Designing a small binder for a BON domain protein

The target is a BON domain protein from Thalassoglobus, with the sequence: MPNAISHETSTSKDLVRRVCRAITELGYPEHSSVKCESDGSTVTLNGKLSSFYLLQIAQAIAMEVPGVRTVVNKIEVCGKSRKSRWY

The starting design is a 92-residue minibinder: MKLTEKDKKEIFEAMAGNYSFFKDNPKLRRQVEKSVYDMLKSYEDLEDLLEDLEDSLEDAENYPPSKFSKGFRNGYKAAIELARKKIEEKKQ

A model of the two together, with the target as the first chain:
């Protein structure tokens, strides 16, 4: 009979905490609006940022947190108003 | 101006060519490249893209640096230079 003790995945809560902390530690004010969730070693990032640079930085930091293997980036970039392609 | 698929490919390559700072982390490099591809896919107008690239460069220059900042900044500079060149070419 296999020894099938399932691990409690409390490490997902710890991973989320460490990812959110890492993202906000640079002191970029908008990064406080980034929300992190995890499912195993996959971290999903949500939120709205004002530039693609801020998105890239948050993503890169999350990828370097120990325990993160995959980042699903769902952050939206809300830039300036632009002329539409109406004409 | 229409942002063509050829334009997107060339701008992607210009940006990604500056990501050598990820050489010891190929998974991170692929993730960053995917995010650039997805961003470029969302644009249809070259001038709209240029404006947002300029916003990103401004942030890259003004926010406290990280170990990633130089590569991203150089990528935006390369993309901006290429986008400006393409706008000039399309006016002719």

All structures and binding effects here are computational predictions, with no experimental measurements behind them.

What happens when the starting design receives Y43W/Y63Q/S69A/Y76W? It ranks far lower. The binder's Tyr76 hydrogen-bonds to the target's Gln56 and Tyr53 backbone, while Trp76 keeps only the packing. Binder position 69 also loses its bond to target Tyr53, and position 63 its contact with target Leu54, so the blame may be shared. The starting design remains the reference, on which each round builds unless a variant outranks it.

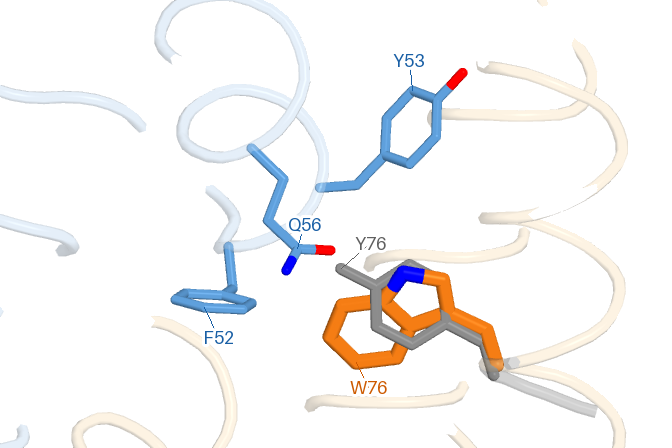
Y76W beside target Phe52, Tyr53 and Gln56, with the old side chain gray, the new one orange and target residues blue. The close-ups each come from a single predicted structure, whose polar contacts are dashed; some don't hold up in repeat predictions, and the text doesn't count them.

How does P64W/Y76R fare? It is a much poorer predicted binder. The binder's loop residue Pro64 normally rests against target Tyr28, and its Tyr76 against target Phe52 and Tyr53. The variant cannot be placed reliably on the target, so its contacts offer no explanation.

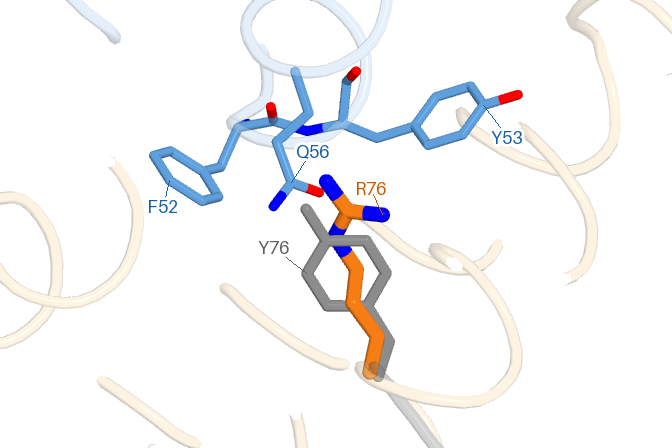
Y76R, laid onto the reference's pose, near target Phe52, Tyr53 and Gln56.

What about D45Y/F68W? The ranking is about level, and the reference stays. Binder position 45 makes no lasting contact either way. In the binder's fourth helix, Trp68 covers target Ala60, Ile61 and Glu64 as phenylalanine did and adds Ile57, suggesting room for a larger ring.

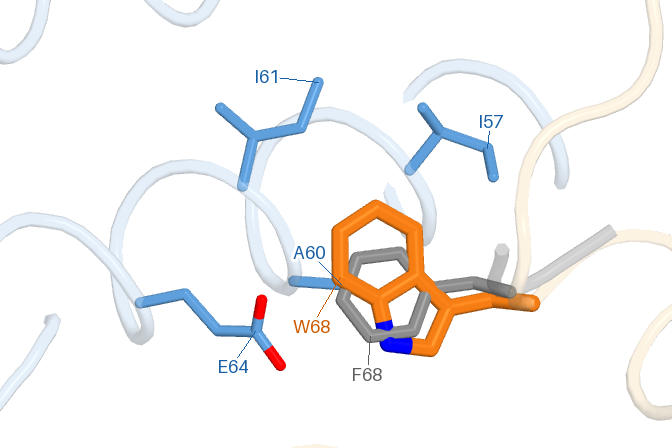
F68W among target Ile57, Ala60, Ile61 and Glu64.

Where does V32I/M39L/D59S/F72M land? It is inferior by the score. The binder's Phe72 lies across target Tyr53, Gln56, Ile57 and Ala60. Flexible Met72 loses Ala60, although binder Ile32 now reaches it, and positions 39 and 59 keep their partners. A flat ring may fit this surface better.

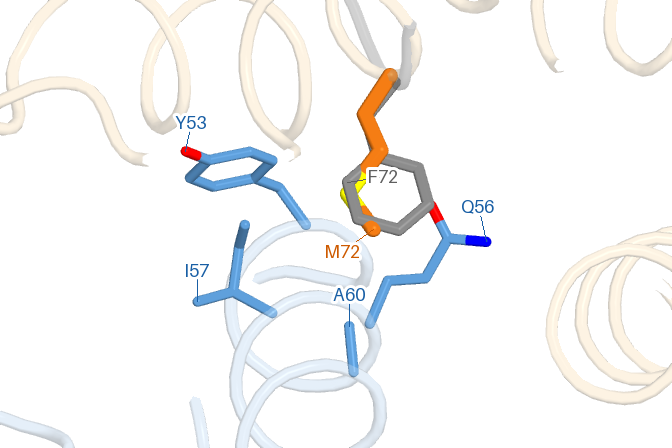
F72M against target Tyr53, Gln56, Ile57 and Ala60.

What does A60I/P64L/S69K/F72N do? It ranks far lower. The binder's small Ala60 and Ser69 both meet target Tyr53, so larger replacements could crowd it, while Asn72 removes a hydrophobic ring. With no dependable model of this complex, these remain guesses.

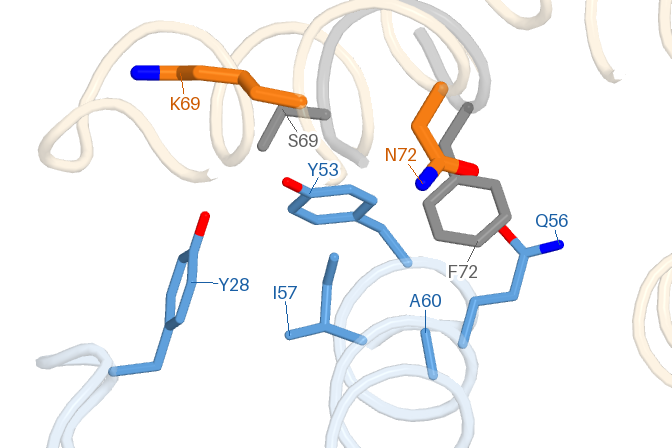
F72N and S69K near target Tyr28, Tyr53, Gln56, Ile57 and Ala60.

Does N25E/S35T/D55N/F68Y move the score? Hardly, so the reference stands. The binder's Thr35 preserves serine's hydrogen bond to target Gln59, and its Tyr68 stays against target Ala60 and Glu64 while losing Ile61. Binder positions 25 and 55 are peripheral before and after.

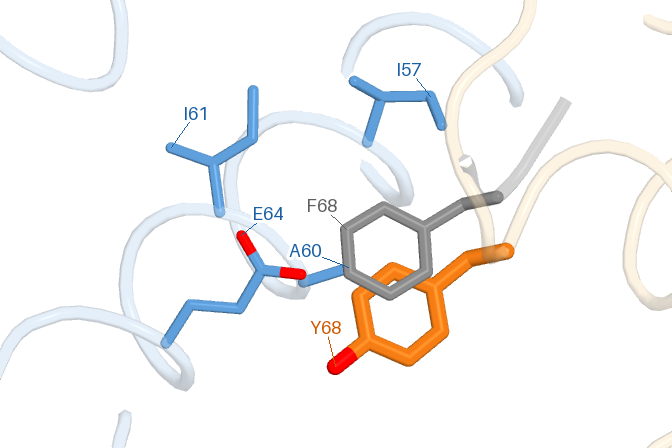
F68Y beside target Ile57, Ala60, Ile61 and Glu64.

How does Y19L/D45N/A60L/S69M compare? It is a poorer predicted binder. The binder's Leu19 and Met69 cannot replace the hydroxyls that bonded to target Gln56 and Tyr53, respectively, and neither holds a contact. Binder Leu60 still meets target Tyr53. The lost polar contacts plausibly contribute.

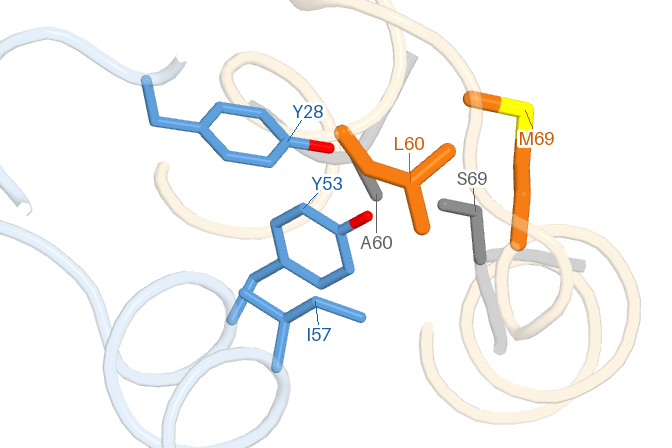
S69M and A60L near target Tyr28, Tyr53 and Ile57.

What follows from V32L/Y63I? The design ranks lower. The binder's Leu32, like valine, only grazes target Gln56 and Gln59. Its loop residue Tyr63 spanned target Tyr28 and Leu54, but the shorter Ile63 reaches only Tyr28, which may account for part of the drop.

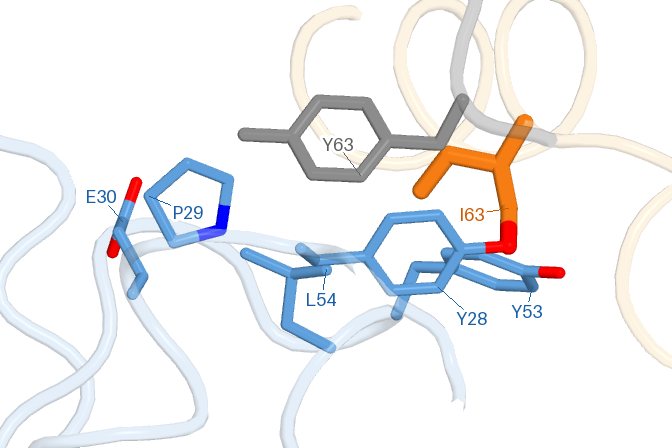
Y63I near target Tyr28, Pro29, Glu30, Tyr53 and Leu54.

And Q31Y/P64K? It ties roughly with the reference and is not kept. In the binder's second helix, Tyr31 retains glutamine's contacts with target Met63 and Val71, adds Thr70, and bonds to Gln59 through its own backbone. Binder Lys64 gives up proline's packing against target Tyr28 but keeps the backbone hydrogen bond, which needs no particular side chain.

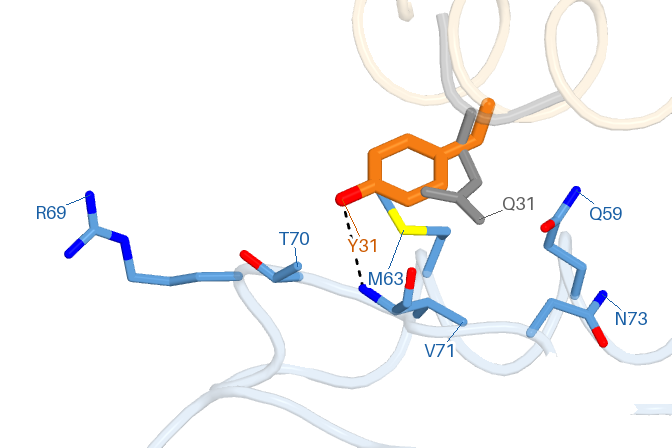
Q31Y among target Gln59, Met63, Arg69, Thr70, Val71 and Asn73.

What is the effect of S35F/S66L/K67Y/Y76V? It is inferior by the score. The binder's Phe35 trades a hydrogen bond to target Gln59 for contact with Leu55 and Asn73, and its Tyr67 turns a salt bridge with target Glu64 into a hydrogen bond. Binder Val76, probably too short, holds none of tyrosine's partners.

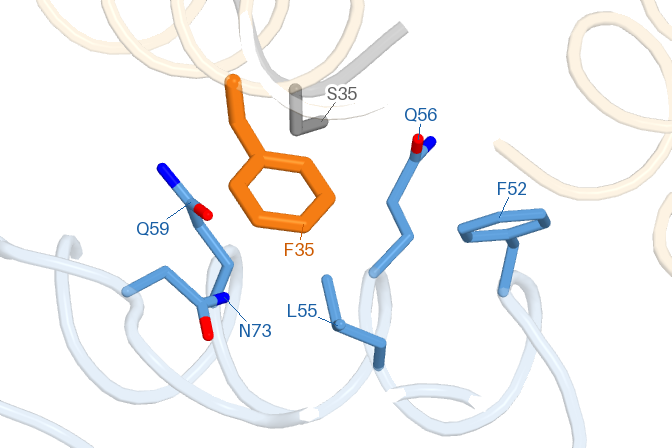
S35F near target Phe52, Leu55, Gln56, Gln59 and Asn73.

How does the design respond to L28M/S56G? It ranks lower. The binder's Met28 keeps target Met63 but exchanges Ala60 for Glu64. In the binder's third helix, Ser56 bonded to the backbone of target Phe52 and Tyr53. Glycine has no hydroxyl for this and also tends to loosen helices, making it a likely contributor.

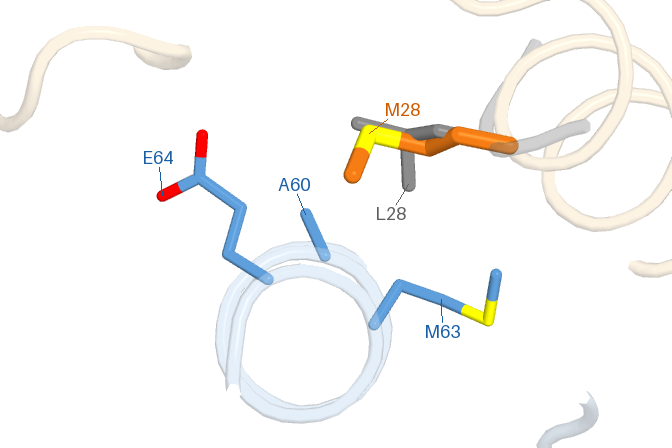
L28M beside target Ala60, Met63 and Glu64.

What comes of Q31L/D48H/D59S/F68I? The result is a poorer predicted binder. The binder's Leu31 keeps glutamine's packing without its hydrogen bonds, and His48 loses aspartate's salt bridge to target Arg85. Binder Ile68 only brushes the target helix that phenylalanine covered. Any of these losses could matter.

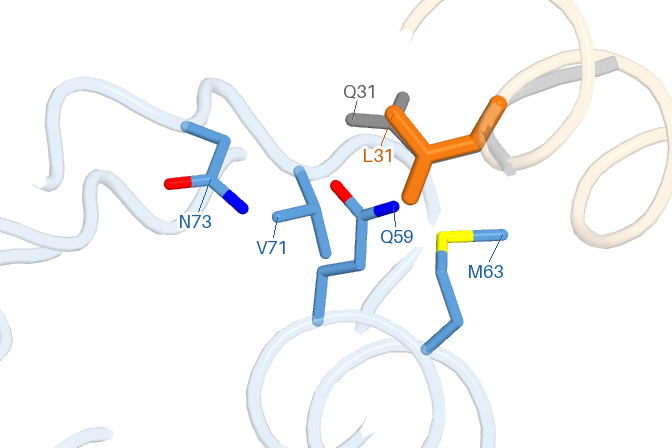
Q31L near target Gln59, Met63, Val71 and Asn73.

Where does F68L/Y76Q rank? Far below the reference. The binder's Leu68 holds target Ala60 and Ile61 but not Glu64, and its Gln76 scarcely reaches target Tyr53 and Gln56. Glutamine can form hydrogen bonds, so polarity alone seems unable to replace tyrosine's ring and reach.

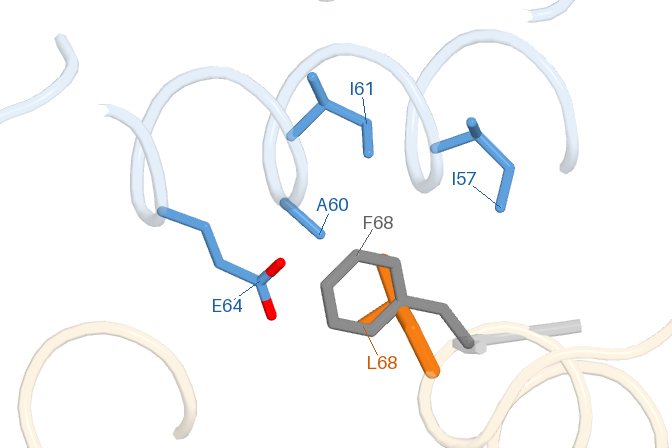
F68L among target Ile57, Ala60, Ile61 and Glu64.

What does E44L/D48E/D59S/F68Y bring? It is inferior by the score. The binder's Tyr68 gains a hydrogen bond to target Glu64, but its Glu48, despite keeping aspartate's charge, loses target Arg82 and Arg85. Binder Ser59 retains target Ser51 and Tyr53, yet every design carrying it so far has ranked lower, for reasons its contacts do not reveal.

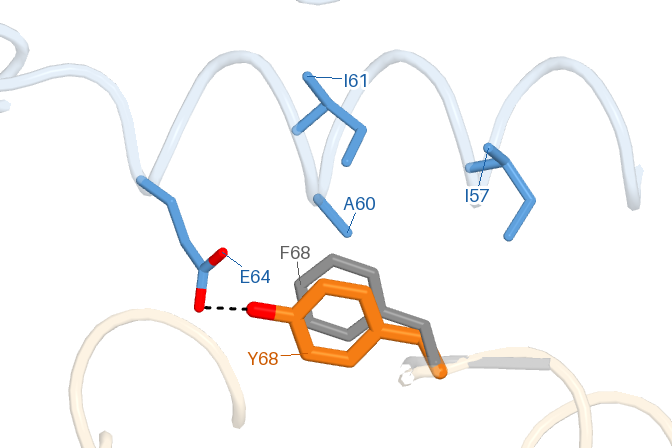
F68Y with target Ile57, Ala60, Ile61 and Glu64.

How does D45L/D59E/Y63F/F68I turn out? It ranks lower. The binder's longer Glu59 loses the bond to target Ser51 and sits near target Glu30, where like charges may repel. Binder Phe63 leaves target Leu54 for Gly27 and Pro29, and binder Ile68 falls short of target Glu64.

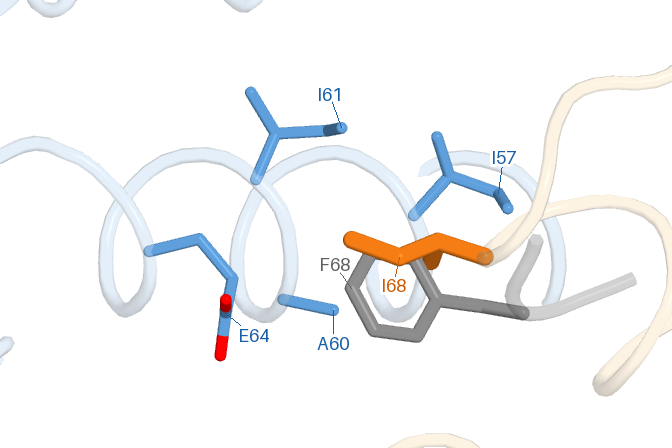
F68I near target Ile57, Ala60, Ile61 and Glu64.

What difference does K27R/F72Y make? The score is essentially unchanged, as is the reference. The binder's Arg27 keeps lysine's bond to the backbone of target Arg69 and adds one to that of Met63. Binder Tyr72 loses target Ala60 but still covers Tyr53, Gln56 and Ile57, so this aromatic swap appears tolerated.

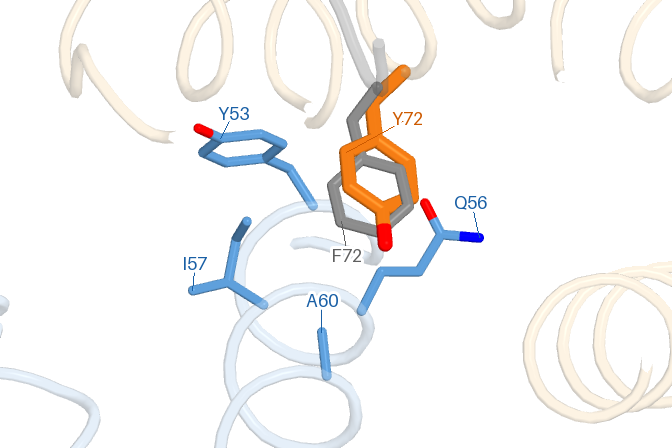
F72Y against target Tyr53, Gln56, Ile57 and Ala60.

What about S66N/F68Y? It ranks about the same and is set aside. The binder's Asn66 exchanges contact with target Leu26 for a hydrogen bond to Tyr28. Binder Tyr68 bonds to target Glu64 but loses Ile61, so gains and losses may cancel.

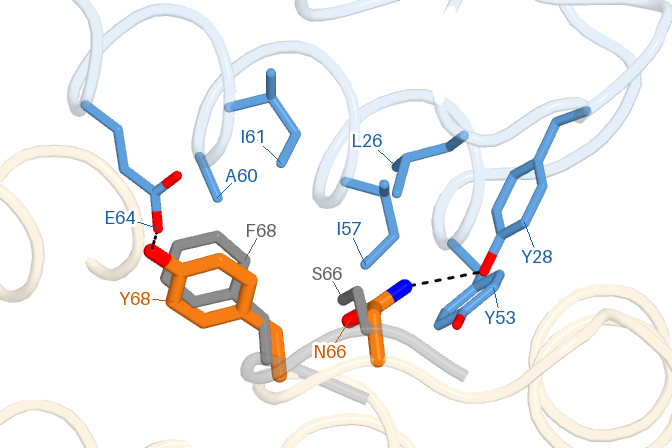
F68Y and S66N near target Leu26, Tyr28, Tyr53, Ile57, Ala60, Ile61 and Glu64.

How does Y19Q/V32D perform? It is a better predicted binder and becomes the reference. The binder's Val32 only skimmed target Gln56, whereas Asp32 hydrogen-bonds to it, taking over from Tyr19 as Gln19 draws back. Binder Met15 also gains contact with target Phe52. A carboxylate may suit the target's amide better than the hydrophobic residues tried at 32, though neither change is tested alone.

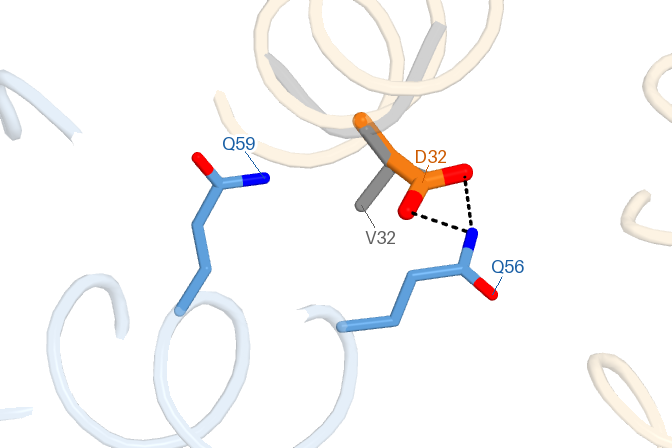
V32D beside target Gln56 and Gln59.

Built on this reference, what does D55N/S66T/F68Y/F72Y do? It is superior by the score, and all four changes are kept. The binder's Tyr68 covers target Ile57, Ala60, Ile61 and Glu64 and bonds to Glu64. Binder Tyr72 narrows to target Gln56 and Ile57, while binder Phe22 settles against target Ala60, Met63 and Glu64. Binder Thr66 keeps target Leu26, and binder Asn55 slips off target Lys80. Both tyrosines appeared in earlier ties, so the gain may depend on the combination.

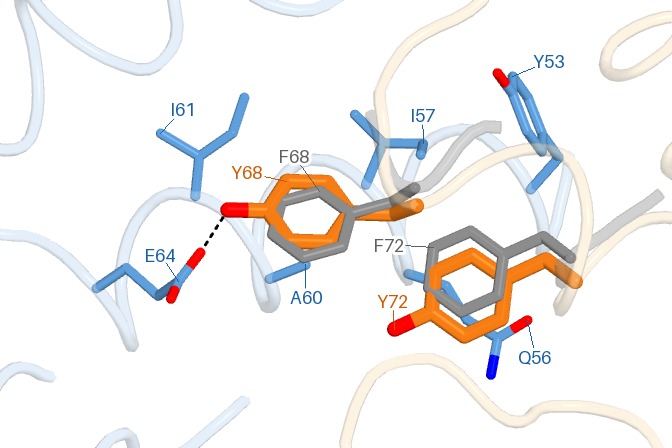
F68Y and F72Y along target Tyr53, Gln56, Ile57, Ala60, Ile61 and Glu64.

The best design overall carries Y19Q/V32D/D55N/S66T/F68Y/F72Y and ranks far higher than the start. In its confidently predicted interface, binder Gln19 rather than Asp32 bonds to target Gln56, so that pairing is uncertain. Its sequence is: MKLTEKDKKEIFEAMAGNQSFFKDNPKLRRQDEKSVYDMLKSYEDLEDLLEDLENSLEDAENYPPTKYSKGYRNGYKAAIELARKKIEEKKQ

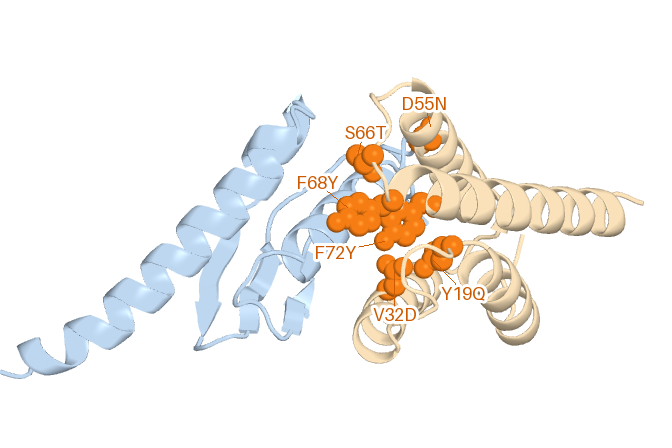
The final complex, with the target pale blue, the binder pale orange and side chains that differ from the start as orange spheres.

What does this target want from a binder? The predictions favor covering its helix from Phe52 to Glu64 with aromatic rings and well-placed hydrogen bonds. On the binder, that means tyrosine at 76 for target Phe52, Tyr53 and Gln56, aromatics at 68 and 72 around target Ile57 and Ala60, and tyrosine at 63 across target Tyr28 and Leu54. Target Tyr53 is best surrounded by the binder's compact Ser56, Asp59, Ala60 and Ser69. Polar partners for target Gln56 and Glu64 are also favored, while binder position 31 accepts glutamine or tyrosine against target Met63 and Val71.

The predictions disfavor replacing binder Tyr76 or Tyr63, putting nonaromatic side chains at 68 or 72, enlarging 60 or 69, and altering the aspartates at 48 and 59. Because every round combines changes, these preferences are inferred from patterns across designs.